# Minibinder design review: a DUF4773 domain-containing protein from Cerambycidae

Target sequence: MNTGKAGQRTSSRYITFNGCRCNGLQCDCCVGIDLANSPHHEVCLIIQIIPNEVTLKGTIRLDGNDIYTGQLDPSVAPVCLPPLPSVCLAINHVDLQKRQACTKLTFVVFTLVKFPCIGQQNGQLVVEANTYV

Starting binder sequence: NIKELYKLYDKIPKAYEKYKAKKDDEEEYNEEMIELLIKFEEALKDKELIKEAQKKFKEIQKEDDDDKYDFNKVLKILKELIEKAEKKKKKQ

Backbone model:
């Protein structure tokens, strides 16, 4: 079995990935952000299945405050953090048929970390191992 | 500050060439690039200019073409930031 590095894109000295937790129709993925000249911030991406719809709902929570809520689709522009305007959450890949969403955190246009993809299994959201795009 | 901004600006294309040479490694290896951009932002010390530029960066991020074309656009935006900072200094 390969000890490949496909699953290790979660941290730098500026980012602490605090994991993804899924429970039923919802997953929360959170990161700590420690850029120079700024206090610590925590940003969470919350992905939910909307019952009776094909779509996924995405919510961005910054330091406990929801700063964005919307349906996830391939055309969604990056959402940048007001206190850290160079840091944005962006869609890396979304597949509405599979209810799969893969997101990333960027600085300017460059990726700081790719989150694990979130997908559907048996009507529930799960973290998908090794499905980075 | 302006001198430091130009120094950082001159280093960024070299860091990008190193990134391009490693892209088949499938890792996020822009760490040197990210360090240079963080230092650039620190030397600029102007959140309003950064917010203005971020609107343009968001348009680049919407392009889904392996990020190859957006690098020249990124350099243009960074140069405009330096030029705007120079104008602010001259108005003192």

All structures and binding outcomes described here come from computational prediction, not from measurement.

## Helix 2 and the loop leading into it

The first design, Glu35→Asp/Lys51→Tyr, is predicted to bind better than the starting binder. On helix 2, Glu35 forms a salt bridge with the target's Arg13 and both hydrogen-bonds to and rests against its Tyr14; the shorter Asp keeps only the hydrogen bond. On helix 3, Tyr51 gives up the lysine's contact with target Pro85. Nearby, binder Glu31 gains a hydrogen bond to the Arg13 backbone, while Glu28 leaves target Arg9. These contacts do not clearly explain the gain, and neither swap can be credited alone. Both carry forward in the incumbent, the best design so far.

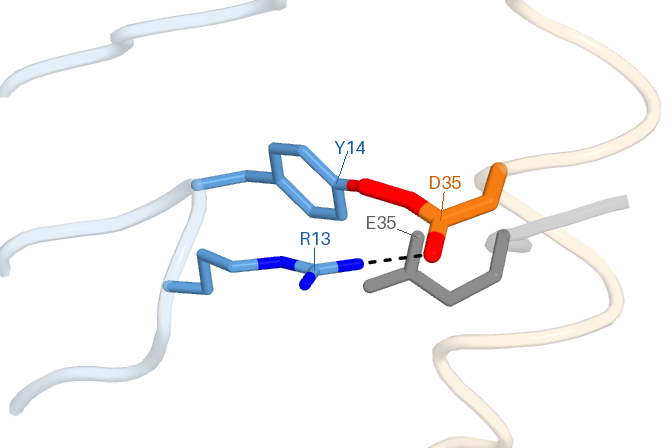
Glu35→Asp beside target Arg13 and Tyr14, with the old side chain in gray, the new one in orange and target residues in blue. Dashes in these pictures mark polar contacts in a single prediction; a bond that most other predictions lack is treated as absent in the text.

With Glu26→Lys, predicted binding is essentially unchanged. Neither residue at this loop position holds a lasting contact with the target, which probably explains why reversing the charge matters so little. Binder Glu31 loses its bond to the target's Arg13 backbone, at no evident cost. The incumbent stays.

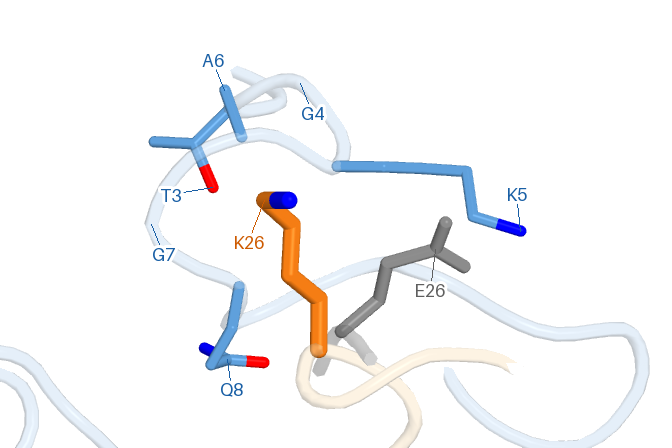
Glu26→Lys with the target's N-terminal stretch, Thr3 to Gln8.

## Around the target's Phe107 to Phe110

Leu37→Tyr/Phe71→Leu is predicted to be tolerated, but brings no gain and is not kept. Leu37, on helix 2, lies against the target's Phe107, Val108 and Phe110, and Tyr retains the first two. On helix 4, the smaller Leu71 no longer reaches Phe110. The binder settles into a different position, with its Tyr16 also leaving Phe110, its Ile34 taking up that ring and its Asp67 pairing with target Lys114. The new contacts may offset the lost ones.

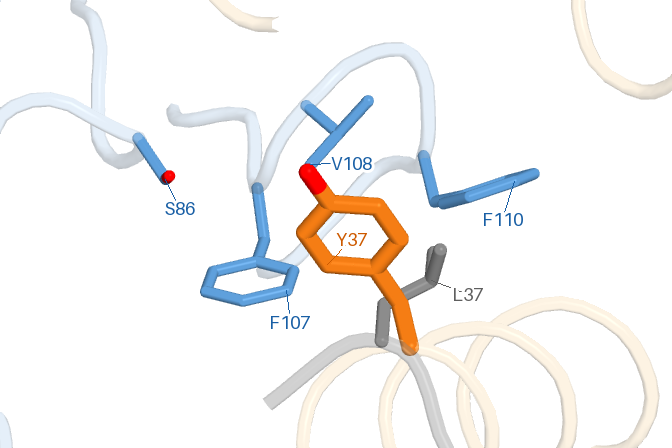
Leu37→Tyr among target Ser86, Phe107, Val108 and Phe110.

Predicted affinity stays about level for Glu41→Arg/Tyr69→His, so the incumbent stands. Glu41, on helix 2, hydrogen-bonds to the target's Ser86, whereas Arg bonds to the backbone of neighboring Pro85. In the loop before helix 4, His69 keeps the tyrosine's contact with target Val109 but not its backbone hydrogen bond. Position 41 seems able to find a polar partner with either charge.

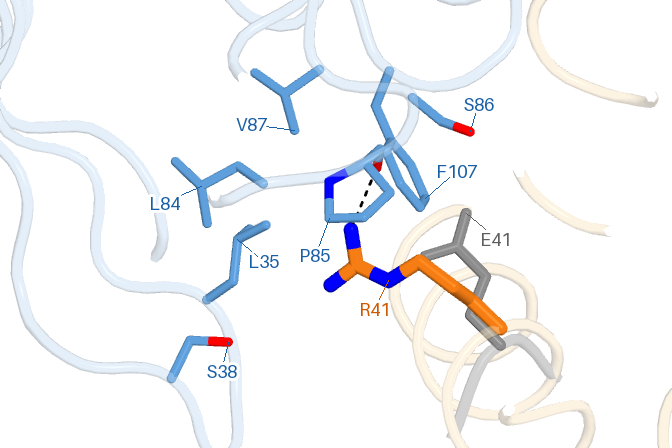
Glu41→Arg with surrounding target residues, including Pro85, Ser86 and Phe107.

Glu31→Gln/Phe57→Leu is predicted to bind worse and is dropped. Gln31, on helix 2, keeps the hydrogen bond to the target's Arg13 backbone and touches Ser12, but a neutral amide cannot preserve the salt bridge to Arg13. On helix 3, Leu57 still meets target Val108 and Val109, although binder Ile60 loses Val109. The missing charge, the smaller hydrophobic side chain or both could be responsible.

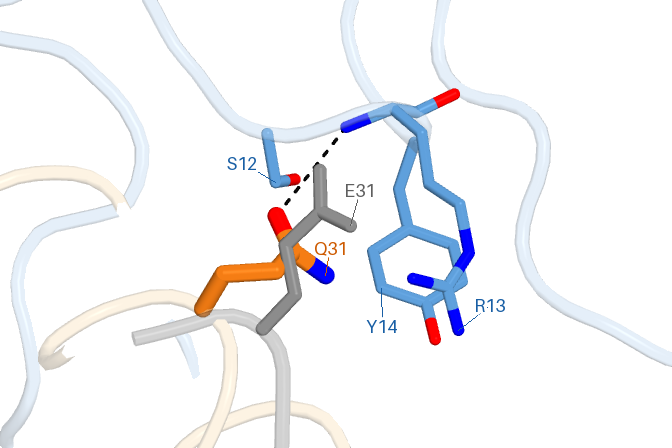
Glu31→Gln next to target Ser12, Arg13 and Tyr14.

## The end of helix 3

Gln61→Leu is predicted to be advantageous and becomes part of the incumbent. The glutamine sits against the target's Pro78 and Val109 and hydrogen-bonds to the Val108 backbone. Leucine gives up that bond, keeps both neighbors and adds target Thr106, while binder Asp64 gains a salt bridge to target Lys104. Proline, valine and the threonine methyl offer a largely nonpolar surface, so covering it with a hydrocarbon side chain appears to be worth more than the hydrogen bond.

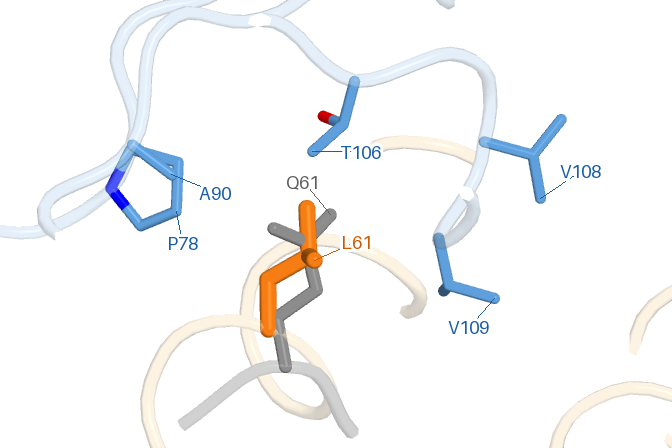
Leu replacing Gln61 near target Pro78, Ala90, Thr106, Val108 and Val109.

Asp64→Gln leaves predicted binding much as it is and is not adopted. This loop residue loses its salt bridge to the target's Lys104, and the glutamine only grazes Lys104 and Val109. The ion pair seems to contribute little, as is common where water competes for both charges.

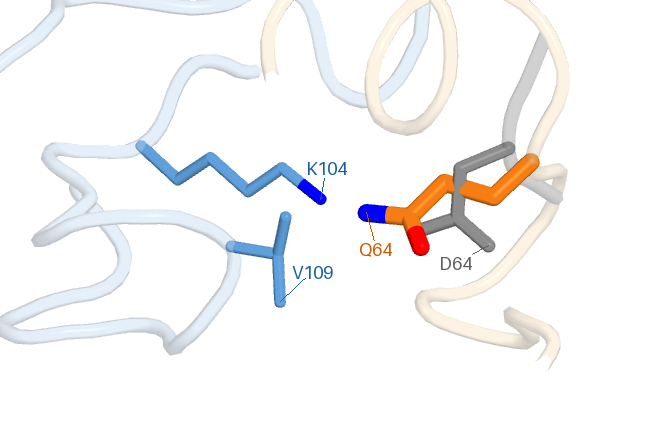
Asp64→Gln with target Lys104 and Val109.

## The Phe110 contacts and the flanks of the interface

Tyr16→Phe, on helix 1, is predicted to be tolerated without improving on the incumbent. Both rings rest on the target's Phe110, which suggests that the hydroxyl plays little part in the contact.

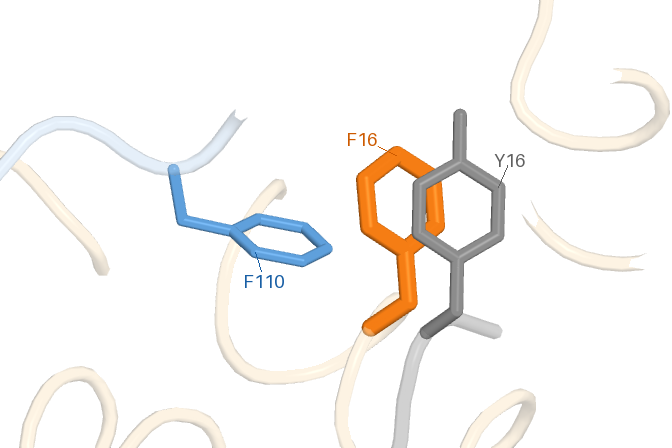
Tyr16→Phe beside target Phe110.

For Ile34→Val/Phe71→Leu, predicted affinity is lower, and the pair is discarded. Ile34, on helix 2, spans the target's Tyr14, Phe107 and Leu112; valine, one carbon smaller, reaches only Leu112. Leu71 again loses target Phe110. The binder moves on the target, and its Glu31, Asp64 and Val74 lose contacts too. Because Phe71→Leu is tolerated alongside Tyr37, suspicion falls on Val34, although the cost may come from shrinking both hydrophobic residues at once.

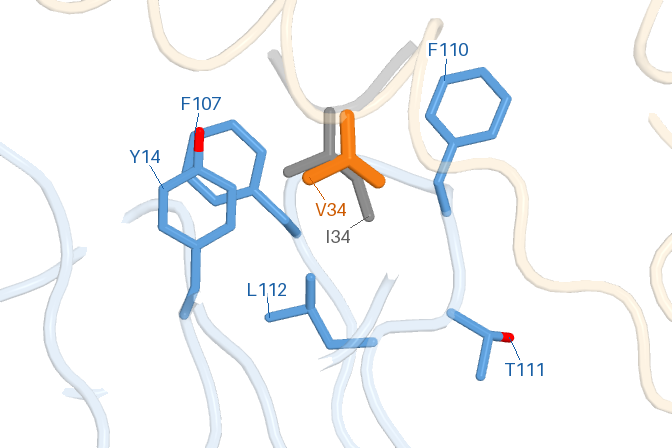
Ile34→Val amid target Tyr14, Phe107, Phe110, Thr111 and Leu112.

Glu42→Leu is predicted to be severely damaging and is rejected. The glutamate, on helix 2, only brushes the target's Ala36 and Asn37, and leucine finds no lasting partner. Yet the binder repositions, pulling its Leu61 off target Pro78 and Thr106 and its Lys58 off target Cys80. A hydrophobic group may suit this polar edge poorly, but the local contacts do not account for so large an effect.

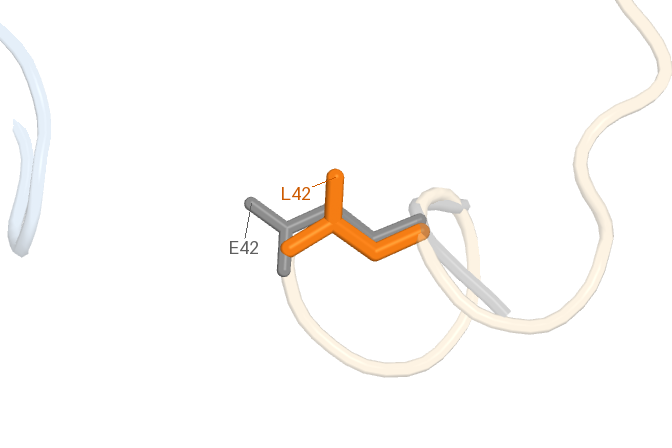
Glu42→Leu, with the old binder laid onto the new pose and no target residue near enough to draw.

Ile50→Asn makes no real difference to predicted affinity, and the incumbent is retained. Either side chain on helix 3 merely skims the target's Pro85 and Ser86, so there is probably little hydrophobic contact to lose.

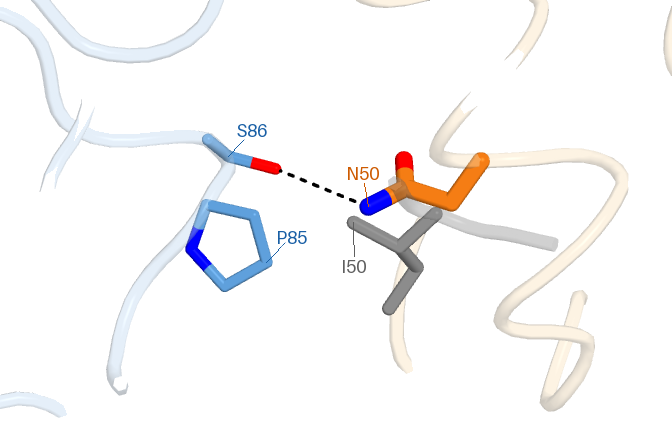
Ile50→Asn near target Pro85 and Ser86.

With Leu61→Ser, predicted binding is sharply reduced, so leucine stays. Serine no longer reaches the target's Pro78 or Thr106 and makes only glancing contact with Val109. Binder Ile60 also loses Val109, and Asp66 replaces Asp64 as the partner of target Lys104. The variants at 61 suggest a need for both reach and nonpolar character: glutamine has the reach, leucine has both and serine has neither.

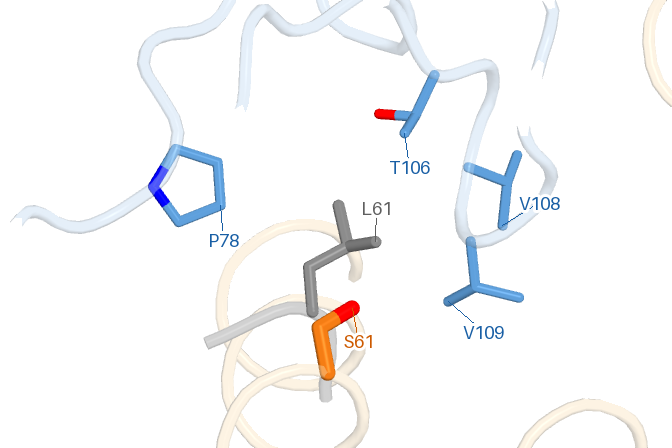
Leu61→Ser facing target Pro78, Thr106, Val108 and Val109.

Glu42→Asp is predicted to be tolerated, though it does not displace the incumbent. The aspartate rests against the target's Asn37, where the glutamate makes only faint contact. Set beside the leucine result, this suggests that polarity or negative charge matters more here than length.

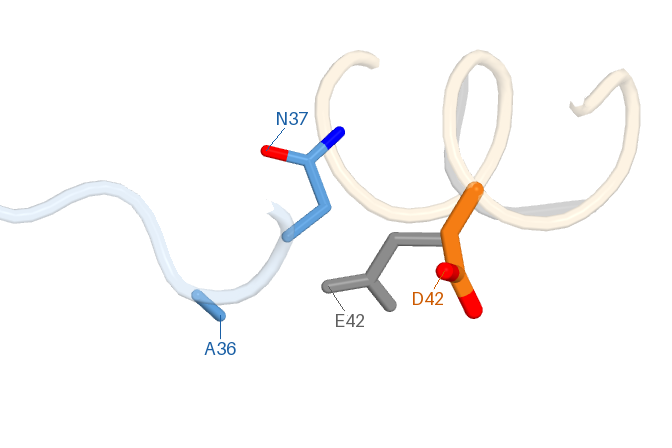
Glu42→Asp beside target Ala36 and Asn37.

## Helix 2 opposite the target's Phe110

Leu37→Lys/Tyr69→His is predicted to bind far worse and is abandoned. In the incumbent, Leu37 covers the target's Phe107, Val108 and Phe110, and Tyr69 touches its Val109. The new design yields no reliable bound arrangement, so its contacts cannot be read. His69 is tolerated in an earlier pairing, which makes Lys37 the likelier cause: a charged amine is costly to bury against a nonpolar patch that can accept leucine or tyrosine.

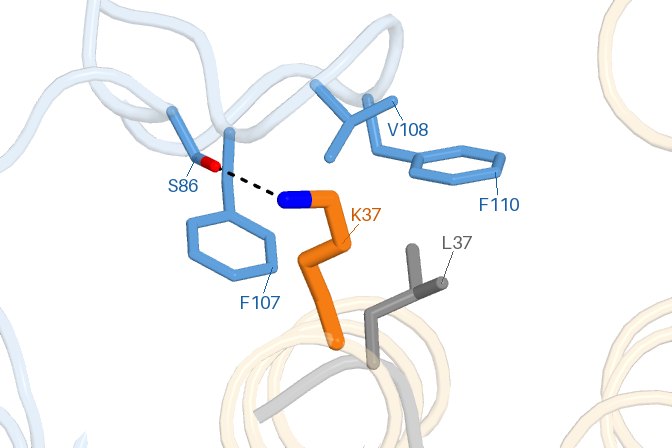
Leu37→Lys with target Ser86, Phe107, Val108 and Phe110.

Predicted affinity is higher with Met33→Ala, and this design becomes the incumbent. Alanine, on helix 2, still touches the target's Phe110, as methionine does. The visible gain is in the preceding loop, where binder Tyr29 now hydrogen-bonds to the backbone of target Thr10 and lies against Ser11 and Ser12. Removing a long, flexible side chain may let this end of the binder sit closer, and alanine's preference for helices could also help.

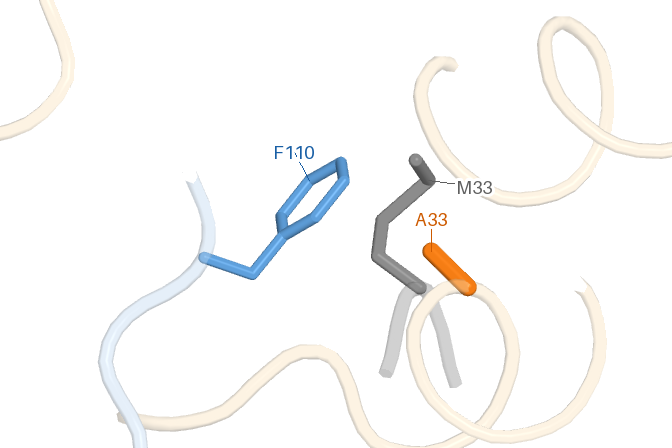
Met33→Ala next to target Phe110.

## The binder loops before helices 2 and 4

Asn30→Glu is predicted to be strongly damaging and is not carried forward. The asparagine is only just in contact with the target's Phe110, and glutamate holds no stable contact. Next door, binder Tyr29 loses its hold on target Thr10 and Ser12, while binder Tyr19 picks up target Phe110 and Thr111. Asparagine often shapes turns and helix starts, so its role may be to position Tyr29.

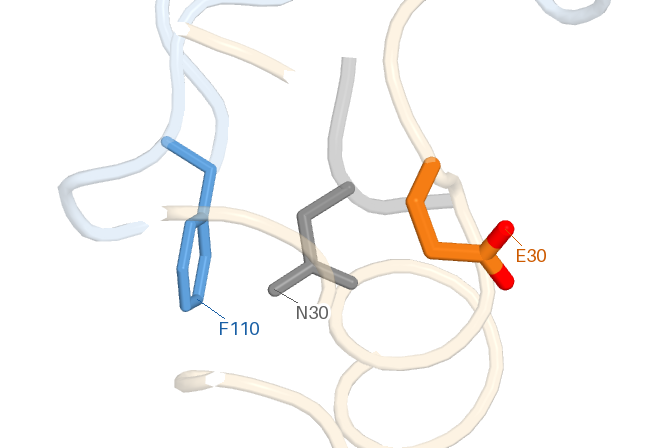
Asn30→Glu near target Phe110.

For Asp64→Gln/Asp65→Pro, predicted binding is about the same, and neither swap is kept. Gln64 loses the salt bridge to the target's Lys104. Asp65 has no regular partner, whereas Pro65 touches target Asn92 and its backbone hydrogen-bonds to Lys104. This loop appears able to exchange one set of peripheral contacts for another at little cost.

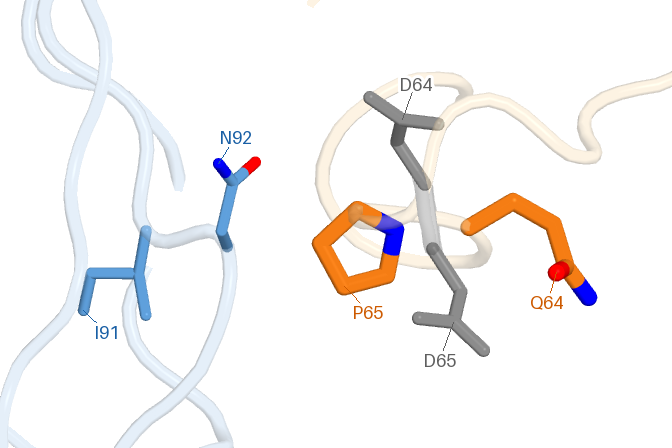
Asp65→Pro and Asp64→Gln with target Ile91 and Asn92, the old binder laid onto the new pose.

Asp64→Gln alone, now in the Ala33 background, is again predicted to be tolerated, and the incumbent remains. The salt bridge to target Lys104 disappears and glutamine forms nothing lasting in its place. The bridge therefore looks dispensable even without Pro65.

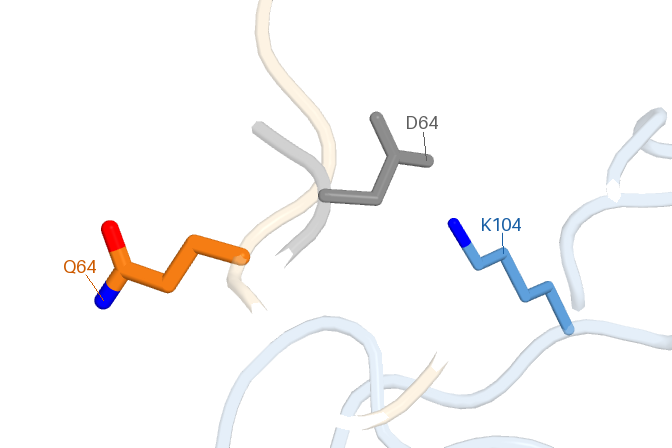
Asp64→Gln with target Lys104.

Tyr29→Phe/Asp35→Glu is predicted to bind worse and is set aside. Phe29 still lies against the target's Thr10, Ser11, Thr111 and Leu112 and adds Arg9, but loses Ser12, Val113 and the hydrogen bond to the Thr10 backbone. Glu35 keeps the salt bridge that Asp35 makes to target Arg13 in this incumbent, but not the hydrogen bond to Tyr14. Binder Glu31 also loses Tyr14, and Ile34 leaves target Phe107. The missing hydroxyl and the longer acid are both plausible causes, and this design cannot separate them.

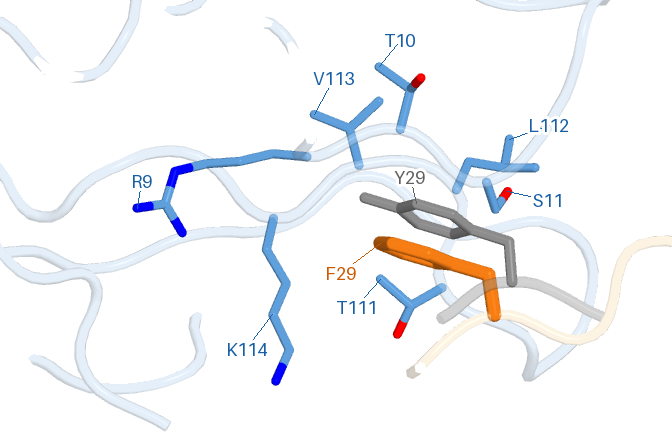
Tyr29→Phe between target Arg9 to Ser11 and Thr111 to Lys114.

## The resulting complex

The best design overall carries Met33→Ala/Glu35→Asp/Lys51→Tyr/Gln61→Leu. It is predicted to bind far better than the starting binder, and its interface is modelled with confidence.

Final binder sequence: NIKELYKLYDKIPKAYEKYKAKKDDEEEYNEEAIDLLIKFEEALKDKELIYEAQKKFKEILKEDDDDKYDFNKVLKILKELIEKAEKKKKKQ

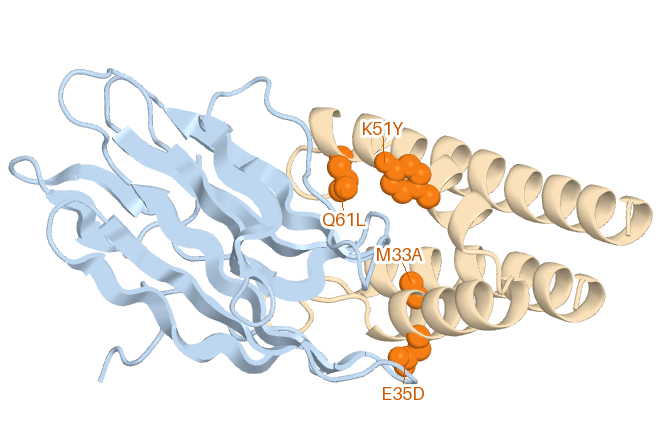
The whole final complex, with the target in pale blue, the binder in pale orange and the side chains that differ from the start as orange spheres.

## What the predictions favor for this target

The predictions favor broad nonpolar coverage of the target's Phe107 to Phe110 and Leu112. Binder Ile34, Leu37 and Ile38 meet Phe107; Tyr16, Ala33 and Phe71 surround Phe110; and Phe57, Ile60, Tyr69 and Val74 cover Val109. Single swaps give the clearest guidance: leucine at 61, against target Pro78, Thr106 and Val109, and alanine rather than methionine at 33. Paired swaps argue less directly for an uncharged, hydrophobic residue at 37 and for keeping the bulk of Ile34 and Phe57.

Toward the target's Thr10 to Tyr14, the favored arrangement is polar: binder Tyr29 bonds to the Thr10 backbone, Asn30 probably holds it in place, and Glu31 and Asp35 engage Arg13 and Tyr14. The evidence for 29, 31 and 35 comes only from paired swaps. Position 42, beside target Asn37, accepts either acid. Binder Gln54, Lys58 and Lys62 extend the interface over target Ala77, Pro78, Cys80 and Cys88, but like Ile38, Ile60 and Val74 they are untested.

The predictions leave room for change at binder positions 26, 50 and 64, for phenylalanine at 16 and, judging from pairs, at 41, 65 and 69. They weigh most heavily against serine at 61, leucine at 42, glutamate at 30 and probably lysine at 37. Positions 30 and 42 have only marginal contact when those swaps are made, so a residue at the rim should not be assumed free to change.